# Side-chain replacements in a minibinder against a dihydroorotate oxidase subunit

The starting design was a helical minibinder of 94 residues, directed against the electron transfer subunit of dihydroorotate oxidase B from Chthonomonas.

Target sequence, possibly a single domain of the subunit: MYSTQESAIVPPLARQEIMAKIVTKRRIAQNVFEMVFHAPSIAHTAQAGQYVEILYGQDYAPLLRRPFSIYRVDRAQETFSILFLARGSFTSGLSQKRRGSFISIIGPLGRPFQWDTVQPRQHILVAGGIGAPPLYFLAETLHNARAYRDVGDIVVLNGARTRSLLIGIVEFSRLNVHLYTMTDDGTHGEKGLVTDRLRFLLEQPCHLPRTLYACGPNPMLKTVATIANEFRVPCQVSVETSMPCGIGFCNGCVVAQNTPQGTHYVRACWEGPVFDANTLVW

Starting binder sequence: SRLEELRKSYDEGKEKYQAAAAELRERLKKSNATDEMESIFRKIVILVEMLYGPGGDEYFDALEDVEDAEDRLEYIEETIDDLKDELEELLENQ

Here is the predicted structure of the unmutated complex.
């Protein structure tokens, strides 16, 4: 049963600022960190595809919050994690925060992935690089739901340009899912593009209705959307844009959609970040 | 030292798990391998290559302290062992 969305206002209580304690910080690879926060309200309510907005520091340095997809949730410990590449000034500064520090967080934010809780499907999750975290959360959600219903098949295509950008290798392997791990340059796993593997899979007969979920670089999302349209398979994508307010009042996170009336713009922070791929302008 | 003991355990595991993966590959070639068996084997290969293949030293060196490294190595090796046991059970029930 799907919850019906009230056509009125989304309640703001889920978007309150909290000061969350860093419980664990792990460098997983060169410049790649997982950061775990104690945050009961987020840990109990987060759904796959949602994100948080993070700010730290003093005296307006840094000035603006930055969005991070929710990676893992531990409801018993009341924690959630993010995973990020320390590449710019904000993420490099964040990576230097220590266990025990308190960080300003707003979340959980955004529309989560929608998945069929009634009929079994072949769920195909296409992860590219730093886009893997929300799809791990979805894979775990689907895996755990097997305790209560026939979810169908779970297939994960986990790819990156190169070995150092692969995310969640061990974590995906612990789930009872069909896992394909790929690098464009062949430095780990199968050499090639996840989108080529996706096309191969869709060319095979399947007795279950299929659905696709994708998160990663925009060129990958465009290709996944094209393939989904060719095979007439429903597809949801998580889009990454700048999301400075996180509550739907600014226009810093807009994406273009097609409607019967023409192209219009929606806010990824409010109406997404997860969208049906066929509604977006690529 | 504890770090030296960890490196010795890592080197011993490398030999053990690479040999185990090679043995399982040969058994799958001689069997009537199912999609489930192939899926499990792919996971084993990915984990062994991550930890013990080219670039594995980079992963090991990225860990912040010896205790975290020990826990992570144990976690990954236990994952490989569980997958190996599952695959072997399927092979024996053929």
């Amino acid at each position: 049963m799907y919850s019906t969305q009230e056509s009125a206002i989304v309640p703001p209580l889920a978007r309150q600022e909290i000061m969350a304690k860093i419980v664990t910080k792990r460098r997983i690879a060169q410049n790649v960190f997982e950061m775990v926060f104690h945050a009961p309200s987020i840990a109990h309510t987060a759904q796959a595809g949602q994100y948080v907005e993070i700010l730290y520091g003093q005296d307006y340095a840094p000035l603006l919050r930055r969005p991070f997809s929710i990676y893992r949730v531990d409801r018993a410990q009341e924690t959630f994690s993010i995973l990020f590449l320390a590449r710019g000034s904000f993420t490099s500064g964040l990576s230097q925060k220590r266990r025990g520090s308190f960080i300003s967080i707003i979340g959980p934010l955004g529309r989560p992935f929608q998945w069929d809780t009634v009929q079994p499907r072949q769920h195909i999750l296409v992860a590219g690089g730093i886009g893997a975290p929300p799809l791990y959360f979805l894979a775990e959600t689907l895996h755990n739901a097997r305790a209560y219903r026939d979810v169908g098949d779970i297939v994960v295509l986990n790819g990156a340009r190169t070995r150092s950008l692969l995310i969640g290798i061990v974590e995906f392997s612990r789930l009872n899912v069909h896992l394909y791990t790929m690098t464009d340059d062949g430095t780990h796993g199968e050499k090639g593009l996840v989108t080529d593997r996706l096309r191969f899979l869709l060319e095979q007969p399947c007795h279950l209705p299929r659905t696709l979920y994708a998160c990663g670089p925009n060129p990958m999302l465009k290709t996944v959307a094209t393939i989904a349209n060719e095979f007439r398979v429903p597809c949801q994508v998580s889009v990454e844009t700048s999301m400075p307010c996180g509550i739907g009042f600014c226009n810093g996170c807009v994406v273009a959609q097609n409607t019967p009336q023409g192209t219009h713009y929606v806010r990824a922070c409010w109406e997404g970040p997860v969208f049906d791929a066929n509604t977006l302008v690529w | 030292s504890r770090l030296e003991e960890l490196r010795k355990s890592y080197d011993e595991g490398k030999e053990k798990y690479q040999a185990a993966a090679a043995e399982l590959r040969e058994r799958l070639k001689k069997s009537n391998a199912t999609d489930e068996m192939e899926s499990i084997f792919r996971k084993i290969v990915i984990l062994v290559e991550m930890l013990y293949g080219p670039g594995g030293d980079e992963y090991f060196d990225a860990l912040e302290d010896v205790e975290d490294a020990e826990d992570r190595l144990e976690y990954i090796e236990e994952t490989i062992d569980d997958l190996k046991d599952e695959l072997e059970e399927l092979l024996e029930n053929q």

All structures and binding effects described here were predicted by computation, and none was measured.

Helix 2 of the binder formed most of the interface. Its S39, R42 and I46 lay along a target strand, against H178, Y180 and T181 respectively, while its K43 hydrogen-bonded to the backbone of target L175 and V177. Binder L47 and M50 covered a hydrophobic patch around target I169 and V170, and the backbones of binder M50 and P54 hydrogen-bonded to target R163. From helix 4, binder Y75, I76 and T79 met the target helix bearing V170 and R174, and binder R72 made a salt bridge with target E171.

## 1. D35Y/K43F

The double replacement D35Y/K43F gave a much lower predicted affinity than the starting design, which remained the current lead. In helix 2, D35 had only grazed target H178, whereas K43 had rested on target S173 and bonded to the nearby backbone. The mutant could not be placed reliably on the target. Phenylalanine cannot donate lysine's hydrogen bonds, a plausible cause, although the two replacements were not tested separately.

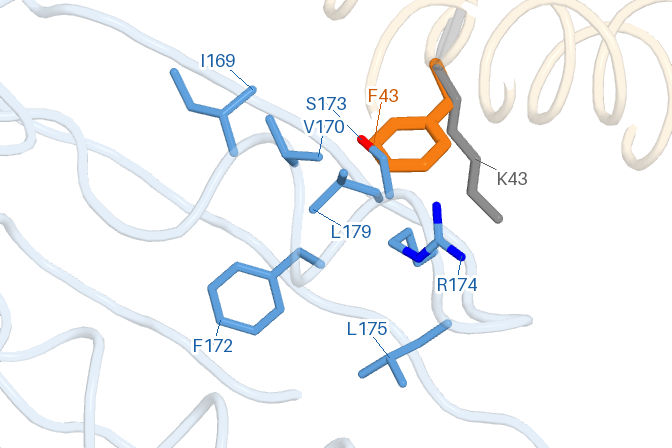
K43F overlaid on the lead's pose near target S173, L175 and L179, with the old side chain in gray, the new one in orange and target residues in blue. Dashes in these pictures mark polar contacts in a single prediction; the discussion ignores those that don't recur across predictions.

## 2. M50I

With M50I, the modelled interface deteriorated sharply. Methionine had reached from helix 2 to target I169 and V170, and with isoleucine no dependable binding arrangement emerged. Both are hydrophobic, so shape was the likelier problem: isoleucine is shorter and branches next to the backbone.

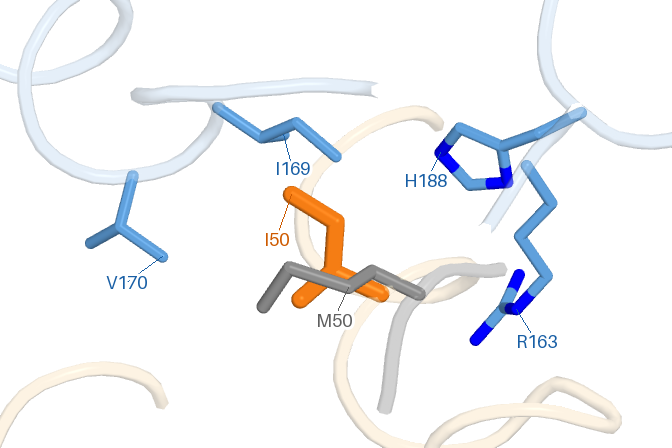
M50I overlaid on the lead's pose, with target R163, I169, V170 and H188.

## 3. E49I/M50E

The pair E49I/M50E was expected to hurt binding severely. Binder E49 had only skirted target R163, H188 and G189, while its neighbor M50 covered the hydrophobic patch. The mutant's position on the target was uncertain. A charge beside target I169 and V170 may have been costly, but the replacement at position 49 could also have contributed.

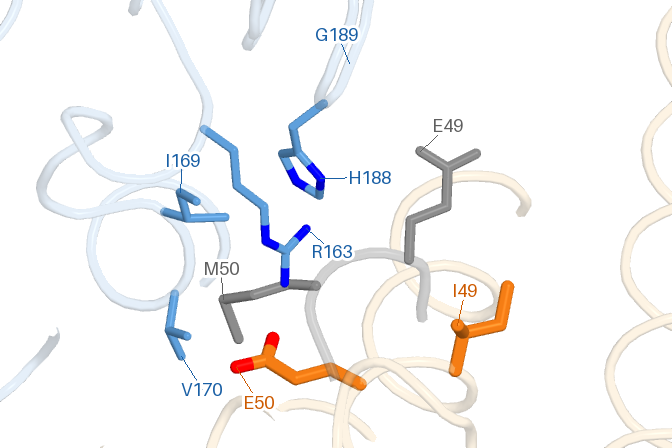
E49I/M50E overlaid on the lead's pose, with target R163, I169, V170, H188 and G189.

## 4. E49L

Predicted affinity was far lower for the single mutant E49L. Glutamate had made only marginal contact from helix 2, yet leucine left the binder without a well-defined placement. The contacts did not explain so large an effect.

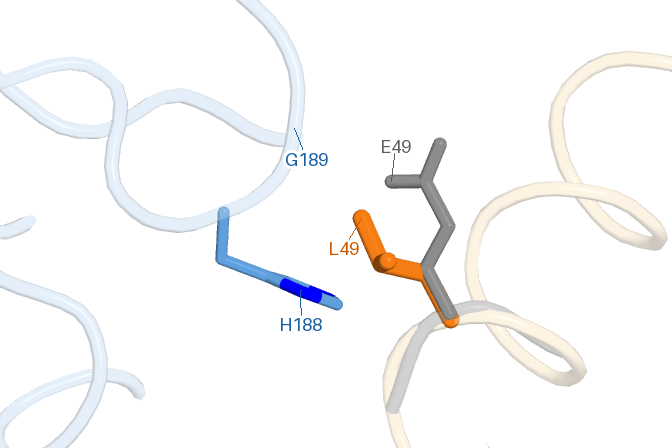
E49L overlaid on the lead's pose, beside target H188 and G189.

## 5. D11E/M50F

With D11E/M50F, the modelled interface improved greatly, and this mutant became the current lead. Position 11, in helix 1, had no persistent target contact before or after. F50 kept the backbone hydrogen bond to target R163 and the contact with I169, gave up V170, and now lay against R163 and H188. Elsewhere, binder Y59 and R72 gained contacts with target A29 and I28 respectively, while binder Y75 lost its hydrogen bond to target R174.

An aromatic ring suits the flat groups of arginine and histidine as well as an aliphatic neighbor. That made M50F the likelier source of the gain, although it was not tested without D11E.

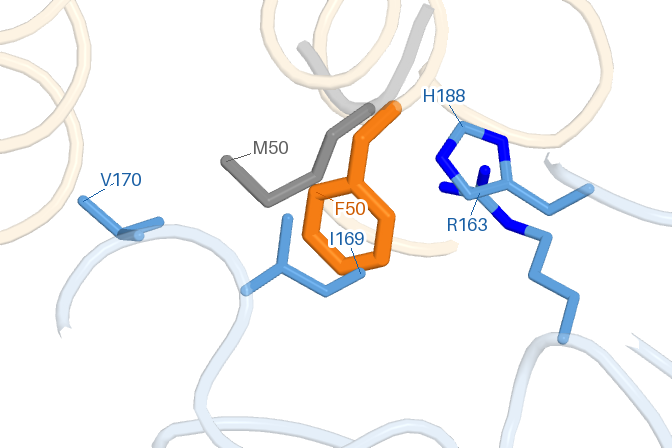
M50F among target R163, I169, V170 and H188.

## 6. R42I/G56Y

Adding R42I/G56Y to the new lead lowered predicted affinity drastically. R42, in helix 2, had leaned on target Y180, and G56, in helix 3, had just brushed target R163. No trustworthy arrangement of the complex was found. Loss of the arginine's contact, added bulk at the glycine, or both may have been responsible.

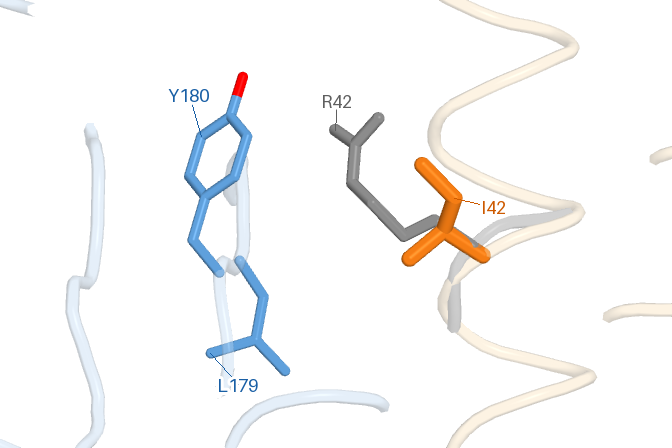
R42I overlaid on the lead's pose, next to target L179 and Y180.

## 7. G55A

The replacement G55A made the modelled interface deteriorate markedly. G55, in the loop after helix 2, had hydrogen-bonded through its backbone to target R163, which alanine scarcely reached. Binder F50 also lost its hydrogen bond to R163 and its packing against target R163 and H188. New contacts of binder F50 with target V170, and binder I46 with target H188, did not compensate. Glycine probably allowed a loop conformation that alanine disfavors.

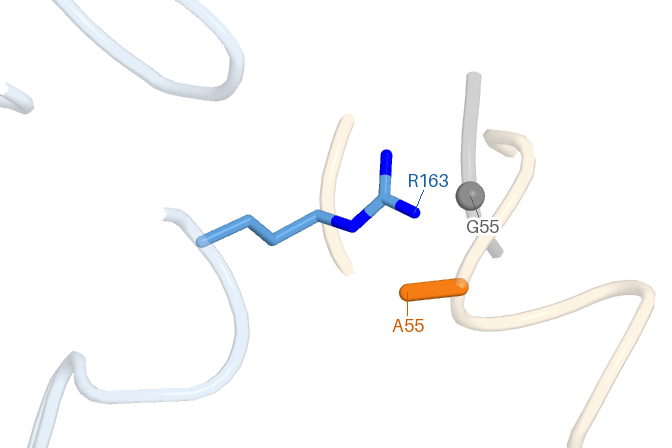
G55A beside target R163.

## 8. A62S

Predicted affinity was higher with A62S, which joined D11E/M50F in the current lead. Both alanine and serine at this helix 3 position rested against target Q30. A hydroxyl group may suit the polar glutamine, but no new hydrogen bond appeared, so the contacts left the gain unexplained.

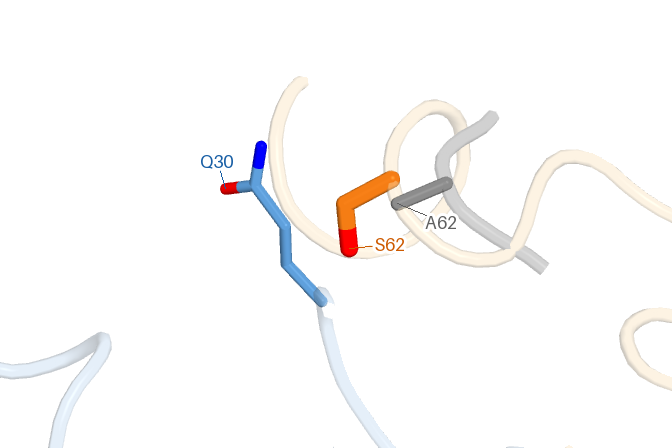
A62S beside target Q30.

## 9. R72K/T79M

The helix 4 replacements R72K/T79M were expected to hurt binding. Binder R72 had touched target I28 and paired with target E171, and lysine held neither contact despite its like charge. M79 lay against target S173 and R174 but lacked threonine's contact with V170 and hydrogen bond to R174. Other contacts shifted in both directions. The lost polar interactions offered a reasonable explanation, though the cost could not be divided between the replacements.

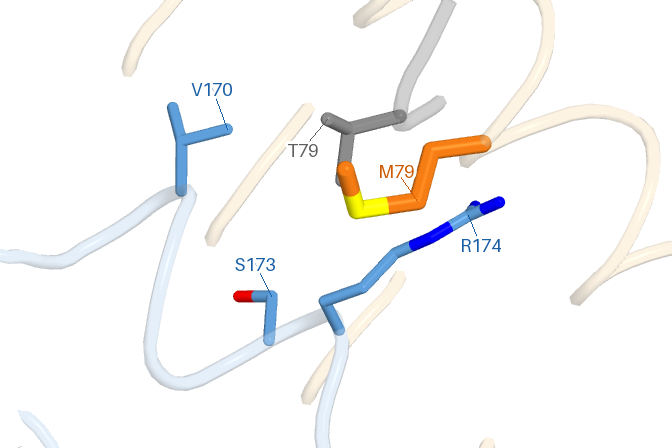
T79M with target V170, S173 and R174.

## 10. Y10W

The mutant Y10W left predicted affinity essentially unchanged and was not carried forward. Neither aromatic residue at this helix 1 position made lasting contact with the target, consistent with the neutral result.

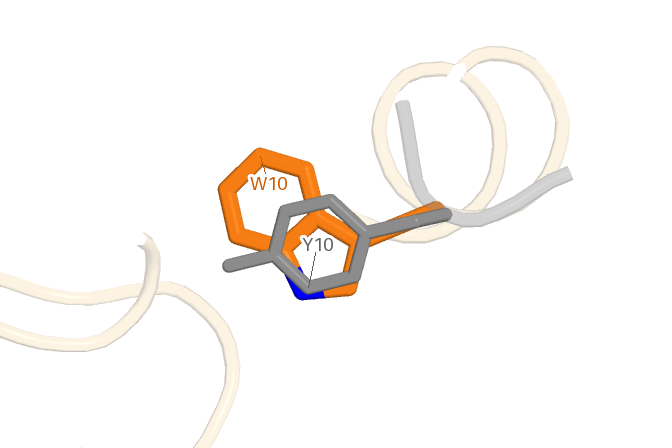
Y10W, with no target residue near enough to be drawn.

## 11. F50D

The modelled interface deteriorated with F50D. Aspartate kept the backbone hydrogen bond to target R163 and the contact with I169, and added a salt bridge to R163. However, the ring's packing against target R163 and H188 disappeared, as did hydrogen bonds from binder P54 to target R163 and from binder Y59 to the backbone of target I28. Charge pairing here appeared to be worth less than a broad aromatic surface.

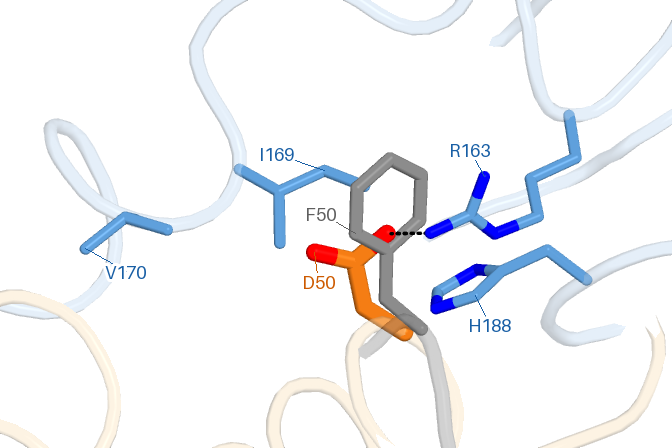
F50D among target R163, I169, V170 and H188.

## 12. L47Y/F50Y

For L47Y/F50Y, predicted affinity fell far below that of the current lead. L47 had nestled against target I169, V170 and S173, one helical turn from F50, and the mutant had no reliable placement. Either tyrosine might have brought too much bulk or polarity, and this mutant alone could not show which.

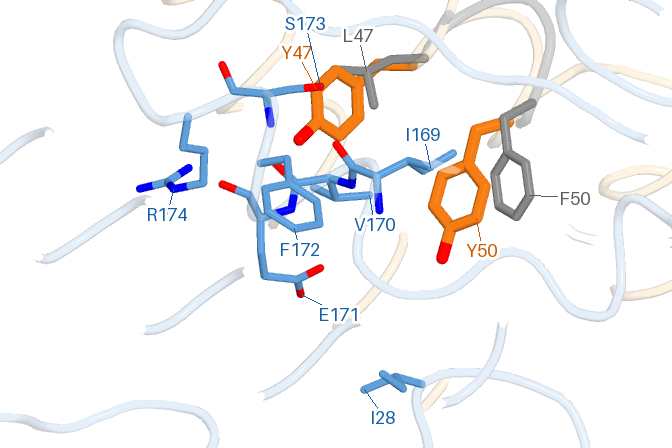
L47Y/F50Y overlaid on the lead's pose, with target I28 and I169 through R174.

## 13. F50Y

On its own, F50Y made no appreciable difference to predicted affinity, and the lead kept phenylalanine. Tyrosine reproduced the contacts with target R163, I169 and H188. This tolerance pointed to L47Y as the main liability in the preceding mutant, perhaps because a ring did not fit the space that leucine filled.

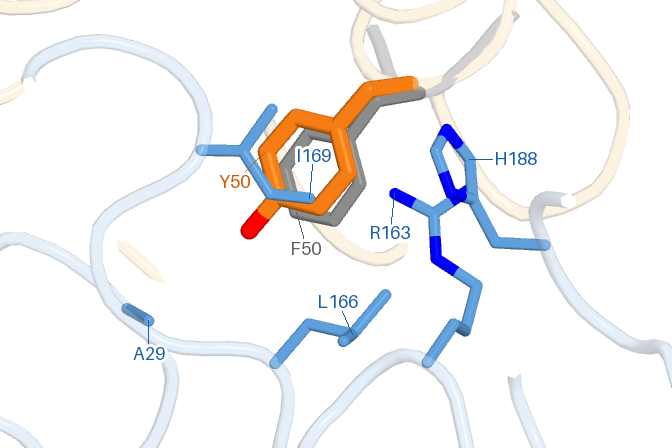
F50Y with target A29, R163, L166, I169 and H188.

## 14. L47M/P54D

Together, L47M/P54D were expected to hurt binding greatly. M47 still touched target V170 and S173 but lost I169. In the loop, D54 formed a salt bridge with target R163 in place of proline's backbone hydrogen bond. Poorer coverage of the hydrophobic patch or a more flexible loop could each have outweighed the new charge pair.

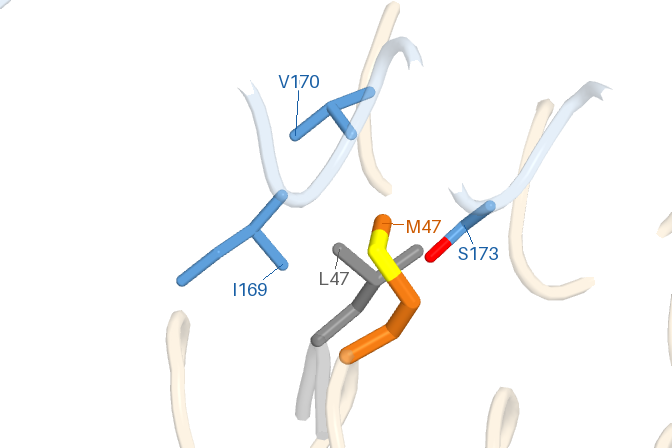
L47M with target I169, V170 and S173.

## 15. F50V/L63I

The mutant F50V/L63I had a lower predicted affinity than the lead. Valine retained only target I169 among the ring's partners, and I63, in helix 3, lost leucine's contact with target I28. New polar contacts, including a salt bridge from binder E58 to target R163, came with losses at binder L47, P54 and Y59. Both new side chains branch close to the backbone and may have reached the target less well, but their effects were not separated.

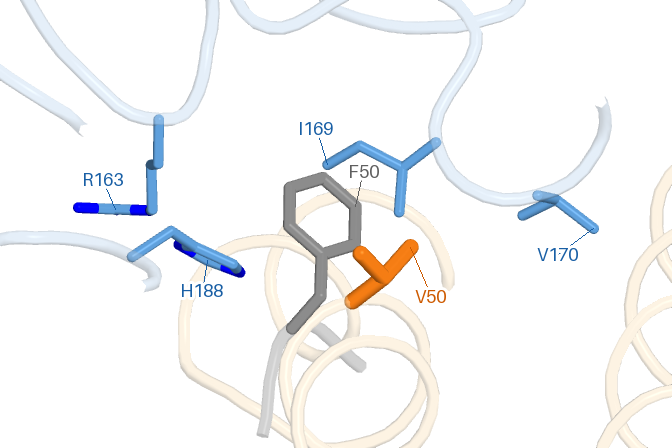
F50V among target R163, I169, V170 and H188.

## 16. G56W

After the replacement G56W, the modelled interface deteriorated. Like glycine, tryptophan at this helix 3 position hardly met target R163, and binder R72 lost its contact with target I28. The large ring gained no packing and may have shifted the binder.

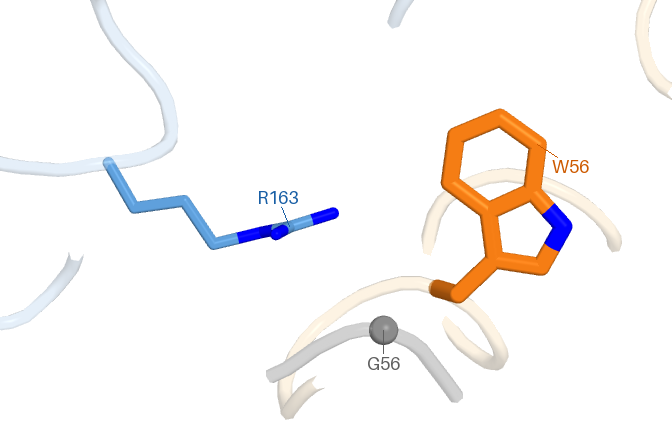
G56W beside target R163.

## The final design

The best design was mutant 8, carrying D11E/M50F/A62S. Its interface was modelled with confidence, and its predicted affinity was much higher than that of the starting design.

Final binder sequence: SRLEELRKSYEEGKEKYQAAAAELRERLKKSNATDEMESIFRKIVILVEFLYGPGGDEYFDSLEDVEDAEDRLEYIEETIDDLKDELEELLENQ

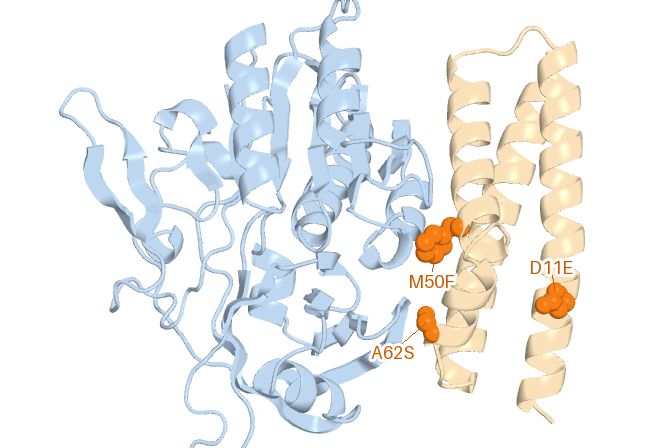
The whole final complex, with the target in pale blue, the binder in pale orange and the side chains of D11E/M50F/A62S as orange spheres.

## What this target wants from a binder

The predictions favored a hydrophobic center on helix 2, with leucine at binder position 47 over target I169 and V170, and phenylalanine or tyrosine at position 50 against target R163, I169 and H188. Binder S39, R42, K43 and I46 followed the target strand, with K43 donating hydrogen bonds to the target backbone. The preferred loop kept P54 and G55, whose backbones could engage target R163.

On helix 3, the models favored serine at position 62 beside target Q30, with binder Y59 and L63 against target A29 and I28, and the adjoining binder E64 paired with target R27. On helix 4, the best design kept arginine at position 72 for target E171 and I28, Y75 and I76 over target V170, and threonine at position 79 to hydrogen-bond with target R174.

The predictions argued against isoleucine or aspartate at binder position 50, leucine at 49, and larger residues in place of G55 or G56. Replacements of binder R42, K43, L47, P54, L63, R72 and T79 also fared poorly, although only in double mutants. No mutant that gained a salt bridge to target R163 improved on the lead, suggesting that this arginine is better met by an aromatic ring and backbone hydrogen bonds.